User: An isoleucine on a target helix lies at the heart of this site, ringed by the binder's nonpolar side chains. The target is a phosphopantetheine-binding protein from Pseudomonadota, and the design is a 67-residue minibinder.

Target: MNTELAQILGDILSVDRPLDGSESLSILGLDSLSVIRLVVKIEEDLHIRFPEEALQASTFLTVDSLSAVVSDLVKDAGI

Starting binder: QSEAEEEDRLRRLAEIIAFALEDYSPEERERVFREVLREFGEDEEEREALRAFYRAELLAELEAESQ

Predicted starting complex, target first:
Amino acid sequence: MNTELAQILGDILSVDRPLDGSESLSILGLDSLSVIRLVVKIEEDLHIRFPEEALQASTFLTVDSLSAVVSDLVKDAGI
Amino acid sequence: QSEAEEEDRLRRLAEIIAFALEDYSPEERERVFREVLREFGEDEEEREALRAFYRAELLAELEAESQ
Repeated sequence: MNTELAQILGDILSVDRPLDGSESLSILGLDSLSVIRLVVKIEEDLHIRFPEEALQASTFLTVDSLSAVVSDLVKDAGI
Repeated sequence: QSEAEEEDRLRRLAEIIAFALEDYSPEERERVFREVLREFGEDEEEREALRAFYRAELLAELEAESQ
């Protein structure tokens, strides 16, 4: 998982431990307000923009689903 | 920071809000949106712009549902 993404997730979700990829983001505390904060922070800190097709519920189901999408976006941006 | 860059940021924020709330009731959407205005709106002009962008999203969704 991208190191910056791990830090953003821990900050937004208030989790002070390593996250397992299979963990549900909603069970970890992600809700409508925190998902807004999360996407804004990811786009600002990683200098990427989620395309419309990536802004869907399936992206934010688990740590793994979000991590995979963000990893692809970072690679596409050449960072 | 330029006004054009700030407007683009606010447009983007409205798009993100529309995604985050698409499965929520109108009442929950209003509640969360008020919280967003408190946290992200720096002044009246930004809050009004965000309100306008988000209202456009809600009207578009409502019109689609009436089909």

What do we know about the pair?

Expert: Every structure and binding outcome here is computed, not measured. The isoleucine is the target's I36, covered by the binder's I16, I17, A20 and F40. Each mutant is compared with the parent sequence, the best binder so far.

User: The binder's A20, in helix 1, rests on target I36, and its loop residue Y24 on target S32. What do A20→R and Y24→N do?

Expert: Together they are predicted to impair binding severely, leaving no reliable pose. Arginine may crowd the spot and asparagine may lose the ring's packing, but the effects can't be separated.

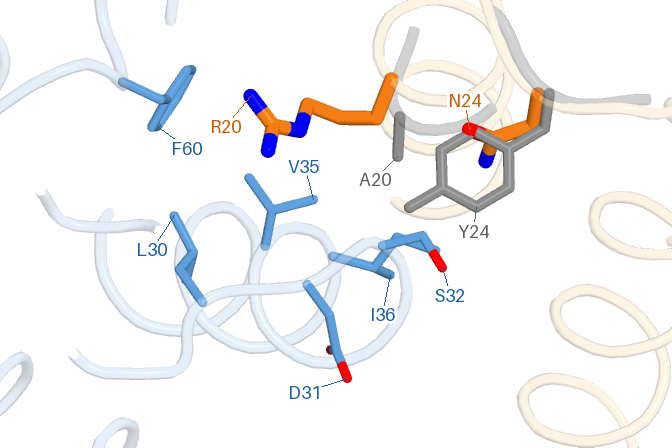
A20→R and Y24→N overlaid on the parent pose near target S32 and I36, with old side chains gray, new ones orange and target residues blue. The close-ups each come from a single predicted structure, whose polar contacts are dashed; only those that persist from model to model count as bonds in the text.

User: F19, in helix 1, lies against the target's L55, Q56 and F60. What about F19→K?

Expert: This is predicted to stabilize the complex and becomes the parent sequence. Lysine keeps touching target L55 and forms a salt bridge with target E52, which probably offsets the lost ring. The binder's L21 and E28 now reach target S32, while its I16 and A20 loosen from target I36.

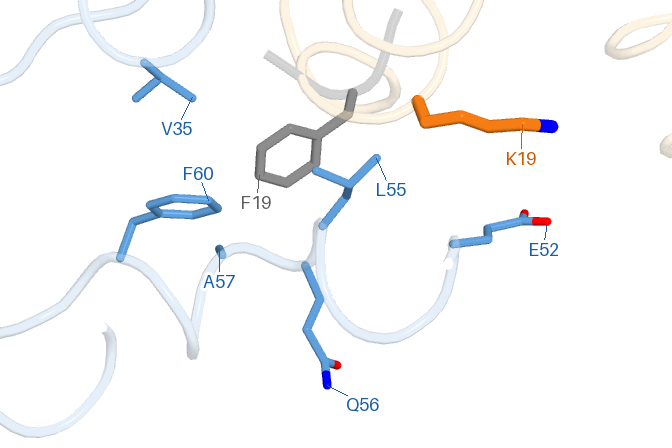
F19→K beside target E52, L55, Q56 and F60.

User: K19→F replaces that bridging lysine, and D23→Q changes a loop residue with no lasting target contact. How do they fare?

Expert: The pair is predicted to impair binding, so K19 stays. F19 regains target L55, Q56 and F60, and Q23 makes no stable contact. Losing the salt bridge and the L21 and E28 contacts plausibly explains it.

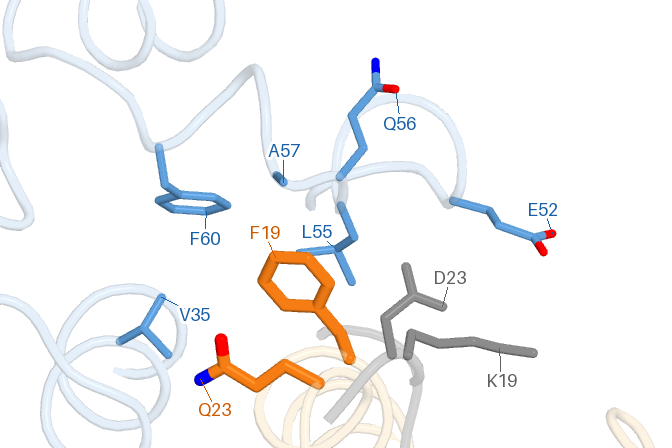
K19→F and D23→Q, with target E52, L55, Q56 and F60.

User: R12, in helix 1, forms a salt bridge with target E43, hydrogen-bonds to the target's F50 backbone and lies against target R49 despite their like charges. What does R12→W do?

Expert: It is predicted to destabilize the complex greatly, and no dependable pose emerges. Tryptophan offers bulk but no charge, so it presumably can't replace those polar links.

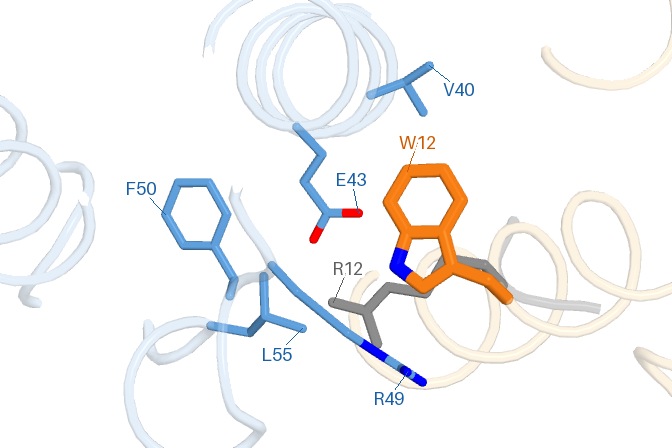
R12→W overlaid on the parent pose near target E43, R49 and F50.

User: Take R12→L with E28→S, E35→R and E39→D. Those helix 2 glutamates respectively hydrogen-bond to target S32, touch target L33 and pair with target R37.

Expert: This mutant is predicted to impair binding drastically, with no trustworthy placement. Leucine can't pair with target E43, and the shorter aspartate may miss target R37, but no single mutation can be blamed.

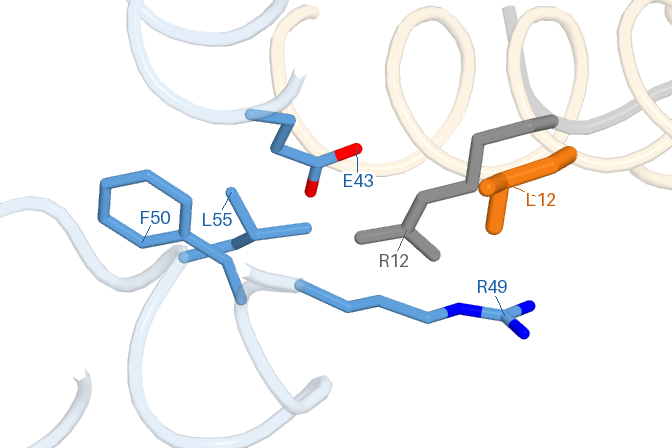
R12→L overlaid on the parent pose near target E43, R49 and F50.

User: Y24 still leans on target S32. What happens with Y24→E?

Expert: In this parent sequence it is predicted to destabilize the complex badly, and the binder finds no convincing position. The ring's packing may be needed here.

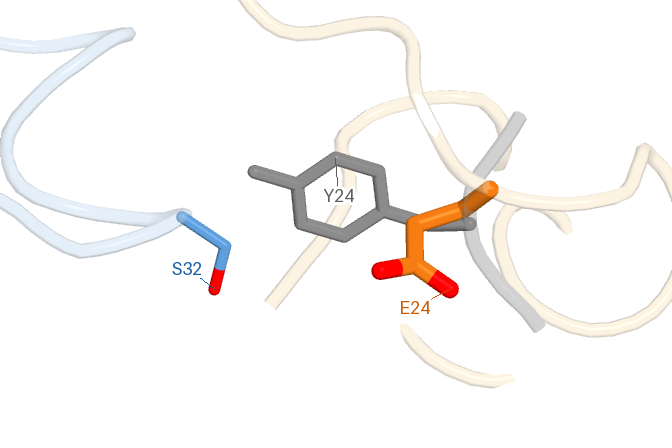
Y24→E overlaid on the parent pose beside target S32.

User: And K19→S, at the lysine touching target E52 and L55?

Expert: Serine is predicted to impair binding sharply, and the pose becomes uncertain. It is probably too short to supply either lysine's salt bridge or phenylalanine's packing.

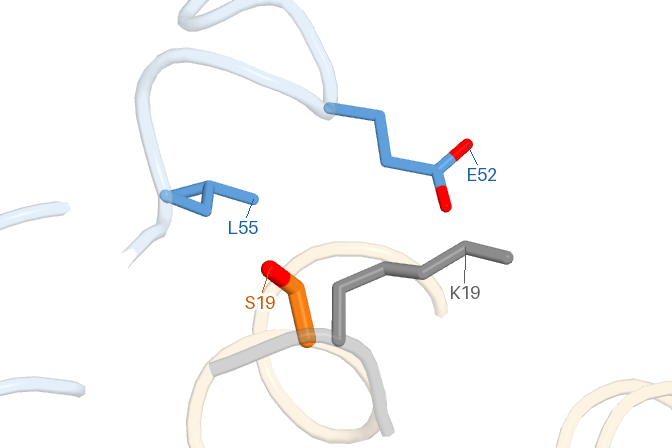
K19→S overlaid on the parent pose near target E52 and L55.

User: A20 now only grazes target V35, I36 and L55, while the binder's V32, in helix 2, sits against target S32 and L33. What of A20→S with V32→F?

Expert: They are predicted to destabilize the complex greatly, with no reliable arrangement. A hydroxyl may suit those nonpolar neighbors poorly, or the ring may be too large.

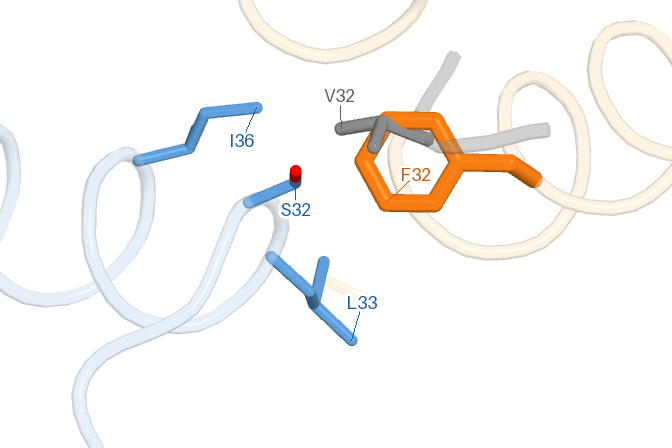
V32→F beside target S32, L33 and I36.

User: What does Y24→G do at the tyrosine resting on target S32?

Expert: The mutation is predicted to impair binding severely, leaving the placement unresolved. Glycine removes the side chain and probably loosens the loop.

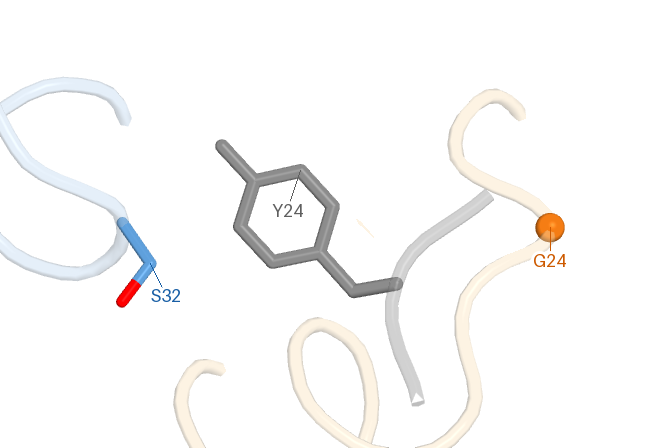
Y24→G overlaid on the parent pose beside target S32.

User: How about R12→S, a small polar residue in place of the arginine linked to target E43 and F50?

Expert: It is predicted to destabilize the complex heavily, without a credible pose. Serine likely reaches neither partner.

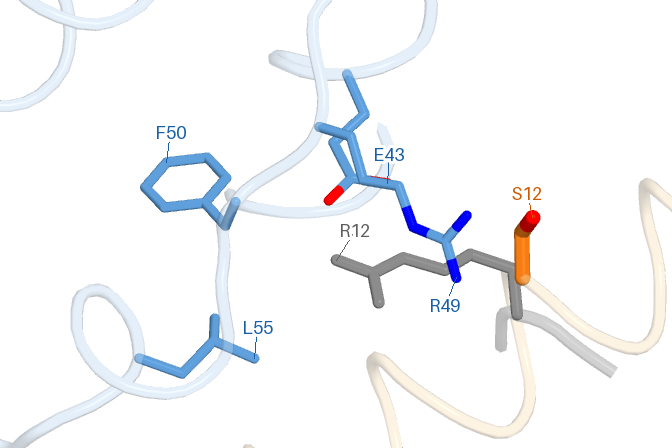
R12→S overlaid on the parent pose near target E43, R49 and F50.

User: R12→Q puts a longer polar side chain at those same contacts. What is the result?

Expert: Glutamine too is predicted to impair binding severely, with no settled pose. It can donate hydrogen bonds, so arginine's charge and reach seem to be what matter.

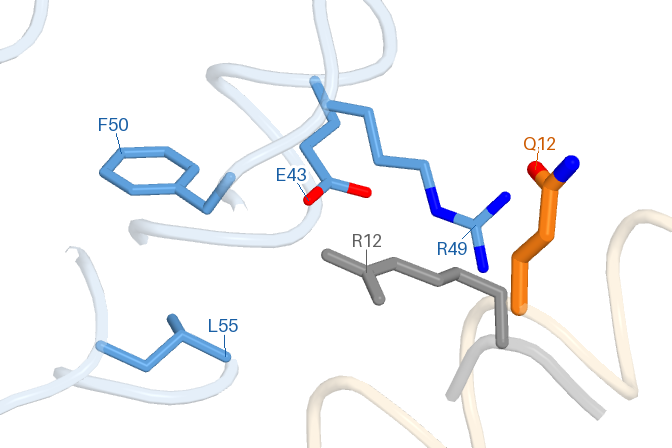
R12→Q overlaid on the parent pose near target E43, R49 and F50.

User: Consider I17→T, K19→F, L21→T and E48→R. In helix 1, I17 touches target I36, K19 target E52 and L55, and L21 target S32. E48, in helix 3, has no persistent contact.

Expert: The set is predicted to improve binding and becomes the parent sequence. T17 keeps target I36, F19 covers target L55, Q56 and F60, T21 just brushes target S32, and R48 makes no stable contact. The binder's I16 and A20 return to target I36, and A20 also meets target S32. The smaller threonines may let the helix sit closer, but F19 fared worse than lysine earlier, and no one mutation earns the credit.

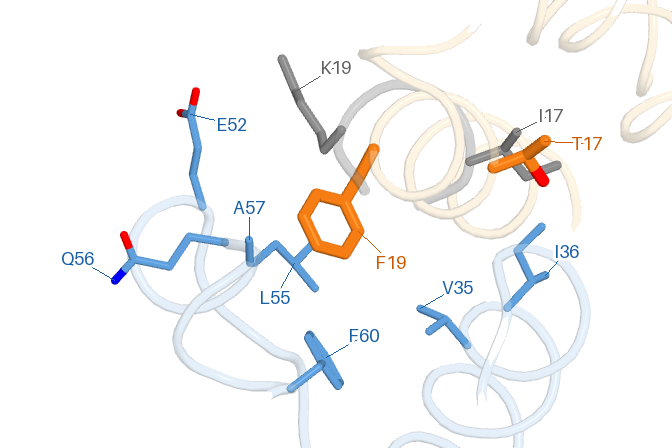
K19→F and I17→T near target I36, L55, Q56 and F60.

User: Y24 now hydrogen-bonds to target S32 as well as touching it, and L37, in helix 2, has no regular target contact. What do Y24→E and L37→Q do?

Expert: They are predicted to stabilize the complex, and both join the parent sequence. E24 keeps a hydrogen bond to target S32, and Q37 stays off the target. The binder's A20 adds a backbone hydrogen bond to target S32 and packing on target V35. Its V32 meets target L33, while its F40 eases off target R37. Since Y24→E alone fared badly before, its effect apparently depends on Q37 or the preceding mutations.

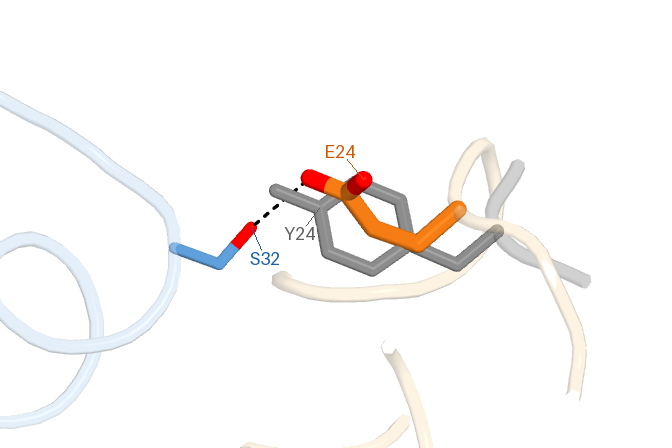
Y24→E beside target S32.

User: T17 touches target I36, and F19 spans target L55, Q56 and F60. What about T17→S with F19→Y?

Expert: This mutant is predicted to impair binding and is set aside. S17 hardly reaches target I36, Y19 keeps only target L55, and A20 loses its packing on target S32. Removing a methyl and adding a hydroxyl could each weaken the nonpolar fit.

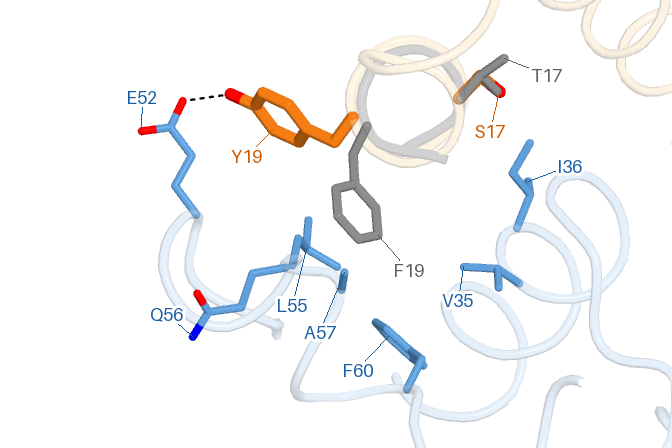
F19→Y and T17→S near target I36, L55, Q56 and F60.

User: Take I16→R, F19→Q, V32→T and F40→Q. I16 lies on target I36 and V39, F19 on the target's L55 patch, and V32 on target L33. F40 skims target I36, R37 and V40.

Expert: These are predicted to destabilize the complex greatly, with no dependable pose. Each makes a nonpolar side chain polar, probably a poor match for this largely greasy surface.

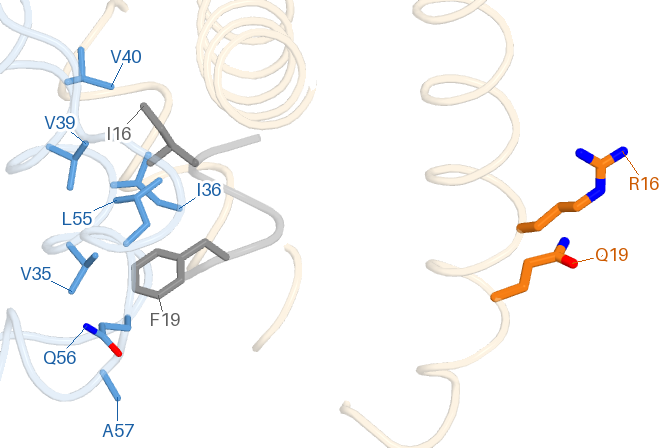
I16→R and F19→Q overlaid on the parent pose near target I36, V39 and L55.

User: And R12→W, I16→V, F19→L and V32→G? The arginine holds target E43 and F50, and the others make the nonpolar contacts just described.

Expert: The combination is predicted to impair binding severely, and no clear pose remains. R12→W was damaging alone in an earlier parent sequence and may suffice, so this says little about the smaller side chains.

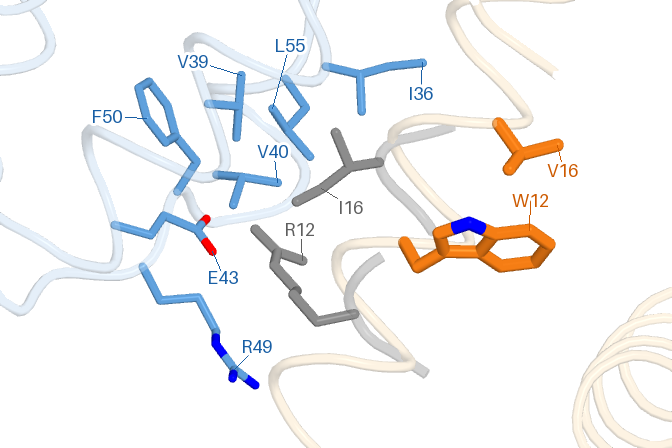
R12→W and I16→V overlaid on the parent pose near target I36, V39, E43 and F50.

User: Which design comes out best?

Expert: The one carrying I17→T, L21→T, Y24→E, L37→Q and E48→R. It is predicted to bind far better than the start, with a confidently modelled interface.

Final binder: QSEAEEEDRLRRLAEITAFATEDESPEERERVFREVQREFGEDEEERRALRAFYRAELLAELEAESQ

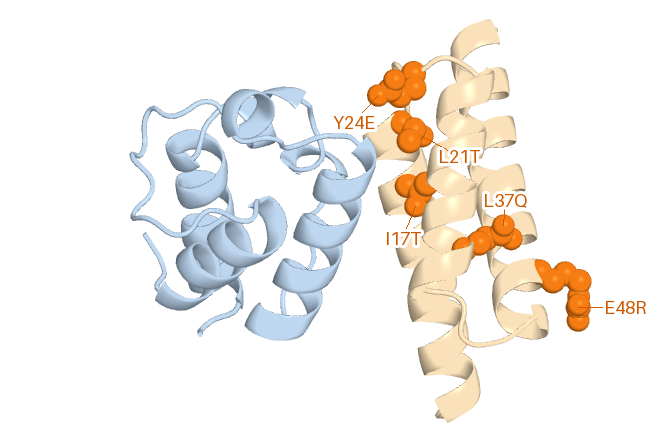
The final complex, with the target pale blue, the binder pale orange and side chains that differ from the start as orange spheres.

User: What does this target want from a binder?

Expert: The predictions favor arginine at binder position 12, linking target E43 and the F50 backbone. Salt bridges from the binder's D8 to target R49 and its E39 to target R37 flank a nonpolar center. There the binder's I16, T17, A20 and V36 cover target I36, and its V32 and E35 meet target L33.

Position 19 suits phenylalanine against target L55, Q56 and F60 or, in the starting context, lysine reaching target E52. Near target S32, the predictions favor a small A20 and a residue at 24 that touches the serine: tyrosine, or glutamate in the final context. They argue against replacing R12, cutting position 19 to serine or 24 to glycine and, less certainly, crowding the nonpolar center or making several of its residues polar at once.